User: The target is a radical SAM domain protein from Thermococcus.

Target sequence: MSSVSDPYQPIEAKLKLTRNVLRFMDKRNELMILTKSPLVVRDVDVLRLFPRVEVGLTVNSFEGREKRLFEPLTPIQKARINALKVLHEEGIKNYAFISPIIPGITDVEAIIRETRDFVDWYFLEFLNLRKAGEEFRRILEEEFPESYTLLTDNEKFREYLKNLTGILKRLNAKVEGIETHK

Starting minibinder: RRPKKFLIISSDADSETVEELREMVENLDDDEEEAVIPLPNSDGLSPEELEEFRDLLLELVRKMNASYDRR

The predicted pose of the binder on its target:
């Protein structure tokens, strides 16, 4: 049995599980999805059955080395952003969960400028440094010391956040919340 | 009656996530207005754990569907 044809491959099981859950749910309920996976667009036919549904993708700006360091086993950003665009085209209310925001690395403005024509609203989440793990913290501190300082120095963090909210206002972005973990 | 809210969150599920889901299914209160449903990635669970996770998740949804009608 080749791995491609194995009906029990984890990816196959995950795809069937999500779709089965969605089909089994009482459609009178409100449904809100958050995922890193662009494969959610394969379930638009089921998602349309919910009168109240919103679908969010976790997005950031990590590419190349940053992706290899911070998010190695996840879909590339272009695929996630395209999924948001497809959801919009299919009439499904969507949102972008911009996470993790690592000051000096994650380009929140660029993400919003690229997506605002097809994203209904945003939620922003800064990196939770406490929960990131010792290896992640070590890499950040050693290889990205400015970003580490922006996350750990309260005065510098407040200045970064003030600047970010100014940018959000100038973009007229519909941001429903910002989680700082502070 | 206000419809219940399901939040489906893709996460890095592991054995701890399976235990959390088990506790959620066991402790589901008819008054709960939302359920957070973690979805595992392929790296976090053995085939046996994934199967248990599937069964627990469908049981949670079954309970949420039923409690809707009792409100």

All structures and effects on binding discussed here are computed, not measured.

What happens when the binder gets S10D and L50Y?

Advisor: Ser10, on the binder's first strand, pairs with the target's Leu34 backbone and touches Thr35. Leu50, on its second helix, grazes target Ala13. The variant is expected to enhance affinity and becomes the parent. Asp10 keeps the pairing, forms a salt bridge with target Lys14, and hydrogen-bonds to Thr35 and the Lys36 backbone. Tyr50 rests against Ala13 and hydrogen-bonds to its backbone. Either set of polar contacts could explain the gain.

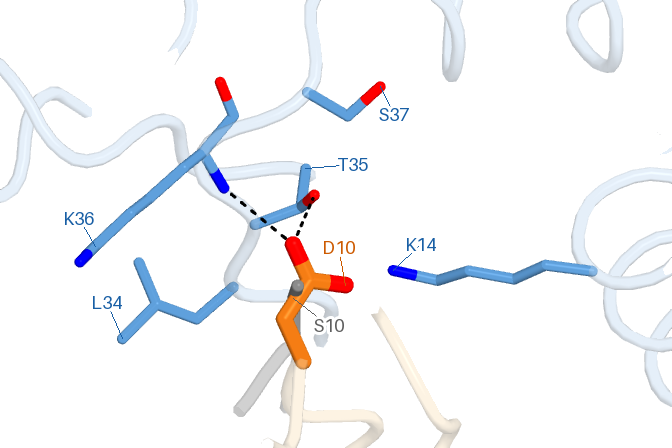
S10D near target Lys14, Thr35 and Lys36, with the old side chain gray, the new one orange and target residues blue. Only one of the repeated predictions is pictured each time, with dashes for its possible hydrogen bonds; only those that persist from model to model count as bonds in the text.

User: What about L57F with N65L?

Advisor: Both are on the second helix, where Leu57 touches target Leu17 and Asn65 hydrogen-bonds to the target backbone at Phe24 and Asp26. This pair is expected to reduce affinity sharply, so the parent stays. No reliable binding arrangement emerges. Leucine cannot make those hydrogen bonds, and phenylalanine may be too bulky.

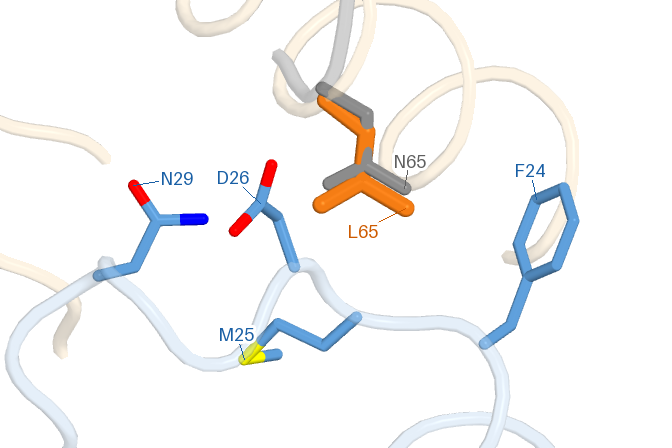
N65L overlaid on the parent's pose, near target Phe24 and Asp26.

User: And L58K with D69L?

Advisor: On the same helix, Leu58 contacts target Val21, while Asp69 forms a salt bridge with target Arg28, close to the like-charged Asp26. A large reduction in affinity is expected, and both changes are dropped. The model cannot place this binder confidently. Losing the salt bridge or putting charge against valine might be responsible.

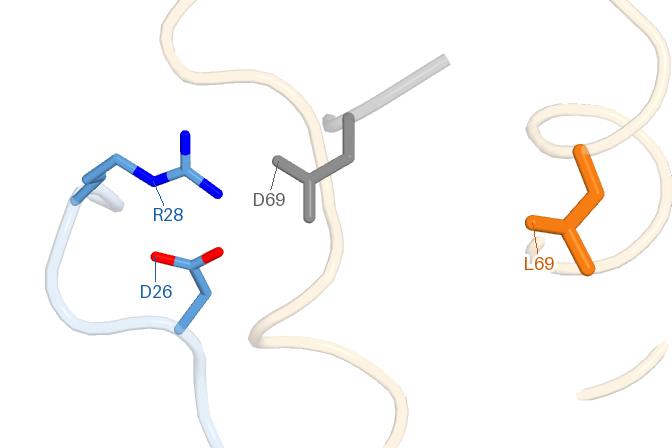
D69L overlaid on the parent's pose, near target Asp26 and Arg28.

User: How do M24R and D43P fare?

Advisor: Met24, on the binder's first helix, has no consistent target contact, and loop residue Asp43 brushes target Pro10. Together the changes are expected to enhance affinity greatly, making this the parent. Pro43 settles against Pro10, Arg24 remains uninvolved, and Asp10 loses its backbone pairing. Proline may stiffen the loop, but the contacts alone don't explain so large a gain.

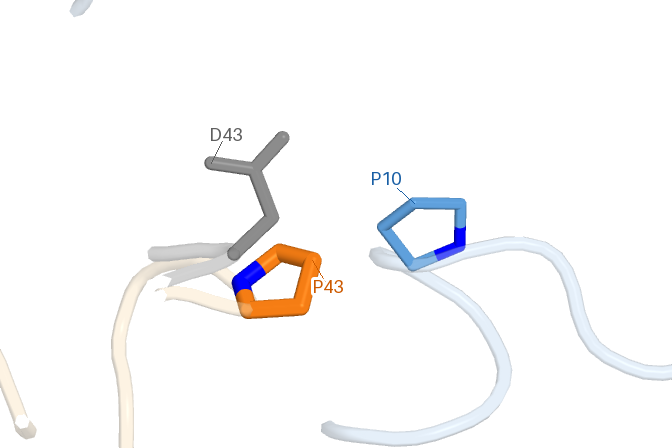
D43P beside target Pro10.

User: Next, what do Y50W and N65E do?

Advisor: Tyr50 lies against target Ala13 and Leu17, and Asn65 bonds to the backbone of target Phe24 and Asp26. Affinity is expected to be enhanced, and both changes carry forward. Trp50 trades the Ala13 hydrogen bond for broader coverage that includes target Lys14. Glu65 hydrogen-bonds to target Asn29 and the Asp26 backbone, which may offset having a negative neighbor. Asp10 also regains its pairing.

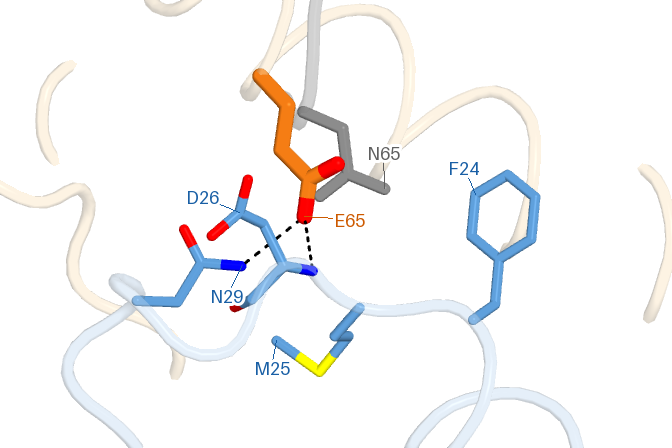
N65E near target Phe24, Asp26 and Asn29.

User: What if L57A is combined with L58K?

Advisor: These leucines cover target Leu17, Val21 and Phe24. Little change in affinity is expected, so the parent stays. Ala57 only skims Val21, while Lys58 keeps the Phe24 contact and hydrogen-bonds to target Asn20, perhaps compensating. Lysine's tolerance here casts suspicion on D69L in the earlier pair, though the parent was different.

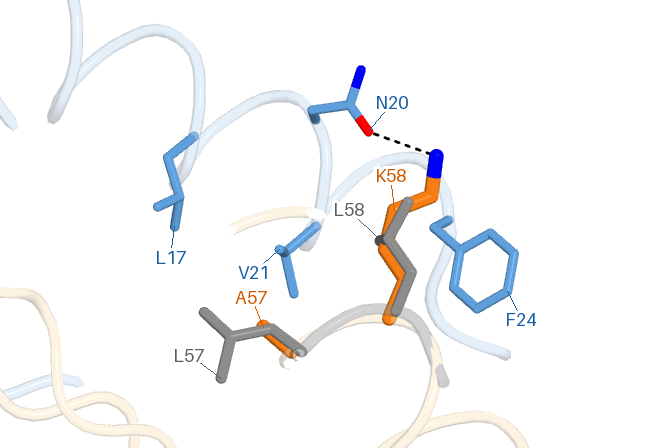
L57A and L58K near target Leu17, Asn20, Val21 and Phe24.

User: What about N41S with W50Y?

Advisor: Loop residue Asn41 hydrogen-bonds to target Lys14, and Trp50 spans target Ala13, Lys14 and Leu17. Affinity is expected to hold steady, and neither change is kept. The shorter Ser41 loses that bond, while Tyr50 touches Ala13 and Leu17 and bonds to their backbones. Either aromatic seems to suit this helical surface.

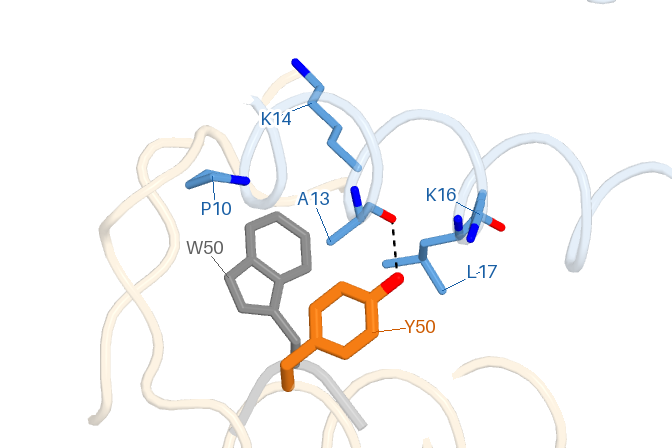
W50Y near target Ala13, Lys14 and Leu17.

User: And W50Y with E23K?

Advisor: Glu23, on the first helix, makes no lasting target contact, while Trp50 covers the same patch. The expected affinity is about the same, leaving the parent in place. Neither Lys23 nor Tyr50 engages the target consistently, which suggests position 50's contacts are not essential.

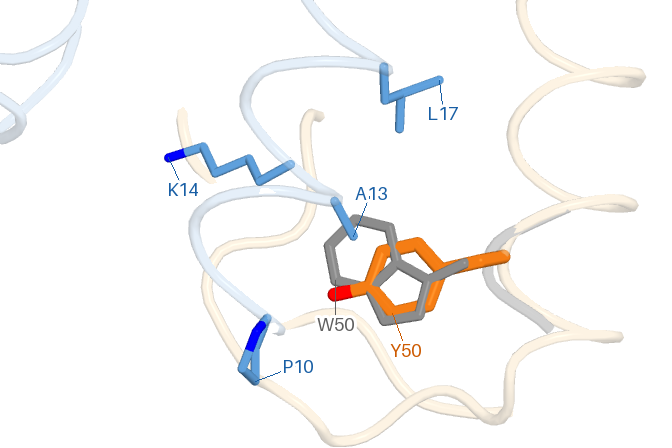
W50Y with target Pro10, Ala13, Lys14 and Leu17.

User: What do F6S and D12N do?

Advisor: Phe6, on the first strand, nestles against target Met25 and Asn29 and pairs with the Glu30 and Met32 backbones. Loop residue Asp12 has no regular partner. The variant is expected to reduce affinity greatly and is discarded. The binder shifts, with Ser6 hydrogen-bonding to Glu30 and Asn12 grazing target Leu34 and Phe97. Losing the ring probably unseats the strand, although D12N could contribute.

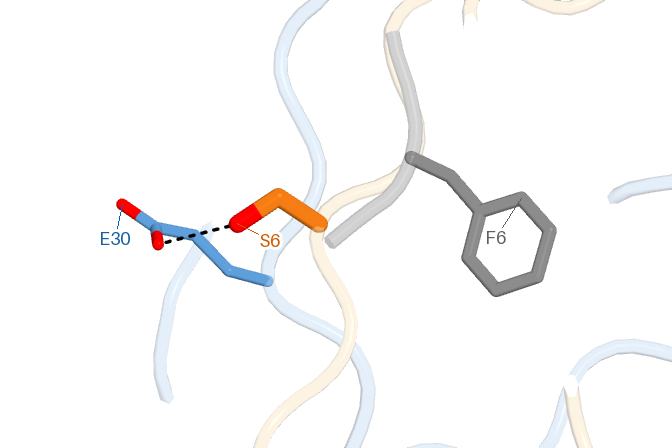
F6S near target Glu30, with the parent overlaid on the new pose.

User: How about P47L with W50Y?

Advisor: Pro47, on the second helix, has no steady target partner, and Trp50 lies over target Ala13, Lys14 and Leu17. No real change in affinity is expected, so the parent stands. Leu47 gains no contact and Tyr50 keeps only Ala13, again suggesting a forgiving site.

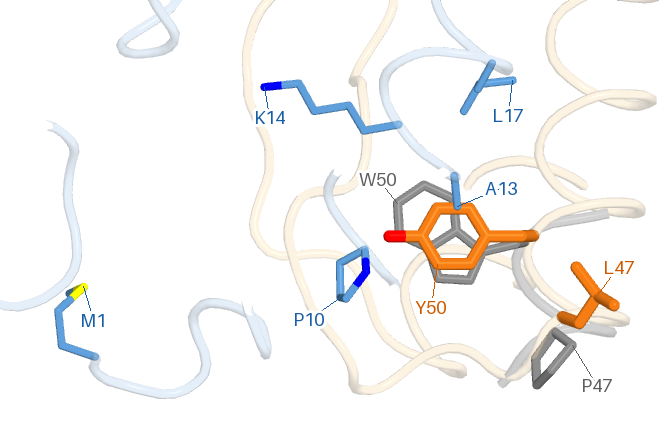
P47L and W50Y with target Pro10, Ala13, Lys14 and Leu17.

User: And L7I with W50Y?

Advisor: Leu7, on the first strand, touches target Met32, and Trp50 covers its usual patch. This too is expected to leave affinity about level and is not adopted. Ile7 just reaches Met32, while Tyr50 contacts target Ala13 and Leu17 and bonds to the Ala13 and Lys14 backbones. Tyrosine's repeated tolerance hints that N65E mattered more than Y50W, though no variant isolates it.

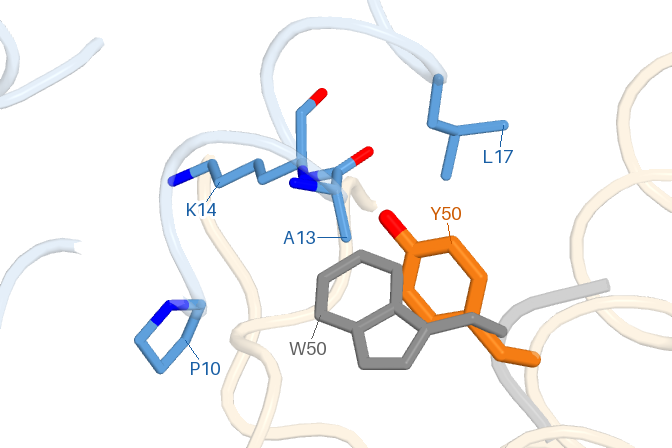
W50Y beside target Ala13, Lys14 and Leu17.

User: What happens with L58K and Y68L?

Advisor: Leu58 contacts target Val21 and Phe24. Tyr68, late in the second helix, lies against target Asp26 and Arg28 and hydrogen-bonds to Asn29. The pair is expected to reduce affinity and is set aside. Lys58 again reaches target Asn20 and Phe24, but Leu68 retains only Asp26. Since Lys58 is tolerated alongside Ala57, losing tyrosine's ring and hydroxyl is the likelier cause.

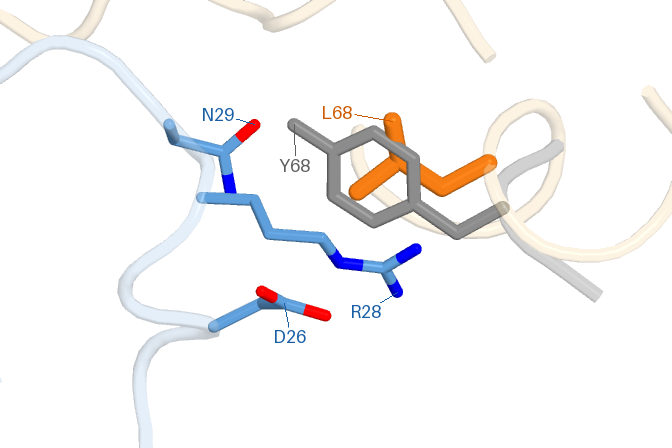
Y68L near target Asp26, Arg28 and Asn29.

User: What about K5Q with E65Q?

Advisor: Lys5, on the first strand, lies against target Glu30, and Glu65 bonds to target Asn29 and the Asp26 backbone. Affinity is expected to be much reduced, so the parent stays. Gln5 still touches Glu30, but without a complementary charge. Gln65 keeps the backbone bond and touches target Met25, yet loses Asn29. Either loss may matter, though the contacts change little for such a drop.

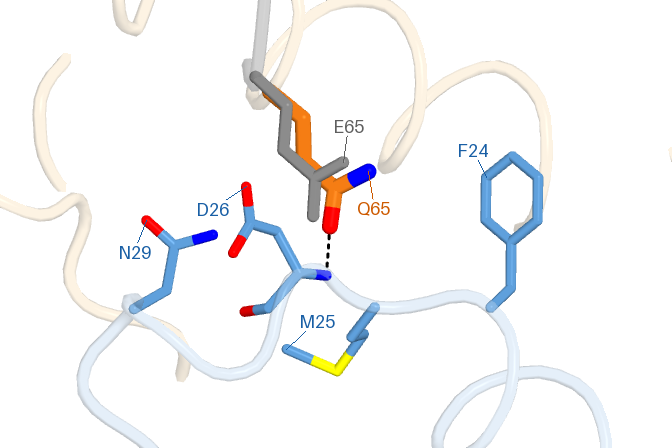
E65Q near target Met25, Asp26 and Asn29.

User: And K5Y with R62A?

Advisor: Lys5 contacts target Glu30, and Arg62, on the second helix, rests against target Phe24. A steep reduction in affinity is expected, and neither change carries forward. Ala62 still touches Phe24, but the binder shifts, and Tyr5 takes over Phe6's contacts with target Met25, Asn29, Glu30 and Met32. The strand appears to slip by one residue, perhaps because the new aromatic competes for Phe6's site.

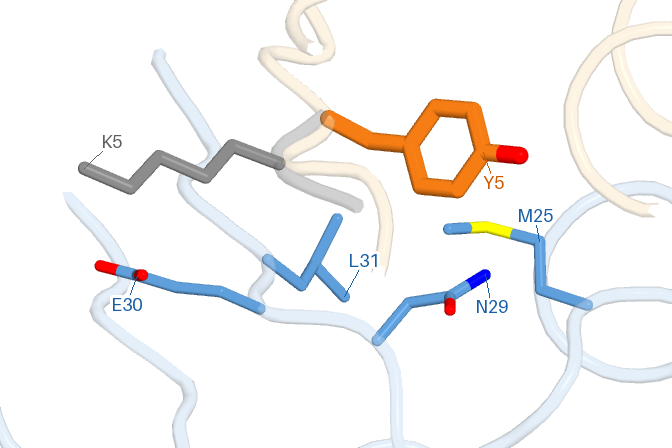
K5Y near target Met25, Asn29 and Glu30.

User: How do L7Y and R71W fare?

Advisor: Leu7 touches target Met32, and the terminal Arg71 has no consistent partner. Affinity is expected to be essentially unchanged, so the parent remains. Tyr7 maintains the Met32 contact and Trp71 merely brushes target Arg28, so the extra bulk seems to add little.

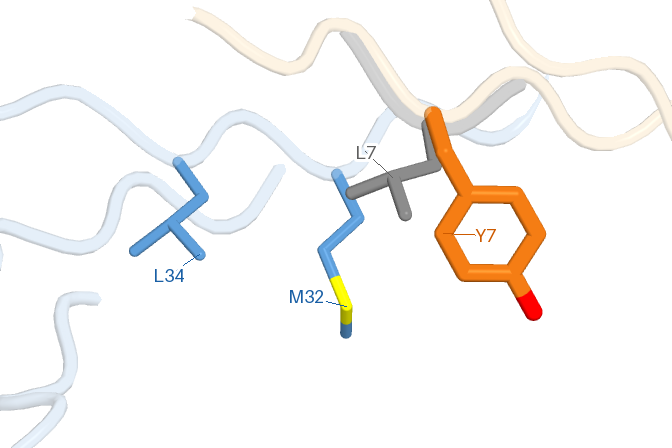
L7Y near target Met32 and Leu34.

User: Which design comes out best, and what does this target want?

Advisor: The best carries S10D, M24R, D43P, L50W and N65E. It is expected to enhance affinity greatly over the start, with a confidently predicted interface.

Final sequence: RRPKKFLIIDSDADSETVEELRERVENLDDDEEEAVIPLPNSPGLSPEEWEEFRDLLLELVRKMEASYDRR

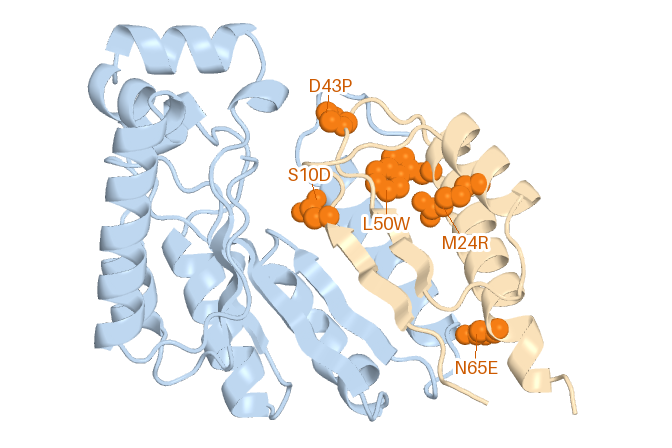
The final complex, with the target pale blue, the binder pale orange and side chains that differ from the start as orange spheres.

The predictions favor a binder strand paired with the target backbone at Glu30, Met32 and Leu34. Along it, they favor Lys5 beside target Glu30, aromatic Phe6 against Met25, hydrophobic Ile8 against Leu31 and Ile33, and acidic Asp10 near Lys14. Pro43 and Arg24 are worth keeping together.

The binder's second helix covers target Leu17, Val21 and Phe24 with largely nonpolar contacts, then meets the target's Asp26 to Asn29 loop, where the hydrogen-bonding Glu65 and Tyr68 are favored. Position 50 accepts tryptophan or tyrosine, position 7 accepts varied hydrophobic side chains, and Ala57 with Lys58 is tolerated.

Although every change was tested in a pair, the predictions argue against shrinking Phe6, replacing Lys5, removing Glu65's charge, or putting leucine at the polar positions 65, 68 and 69.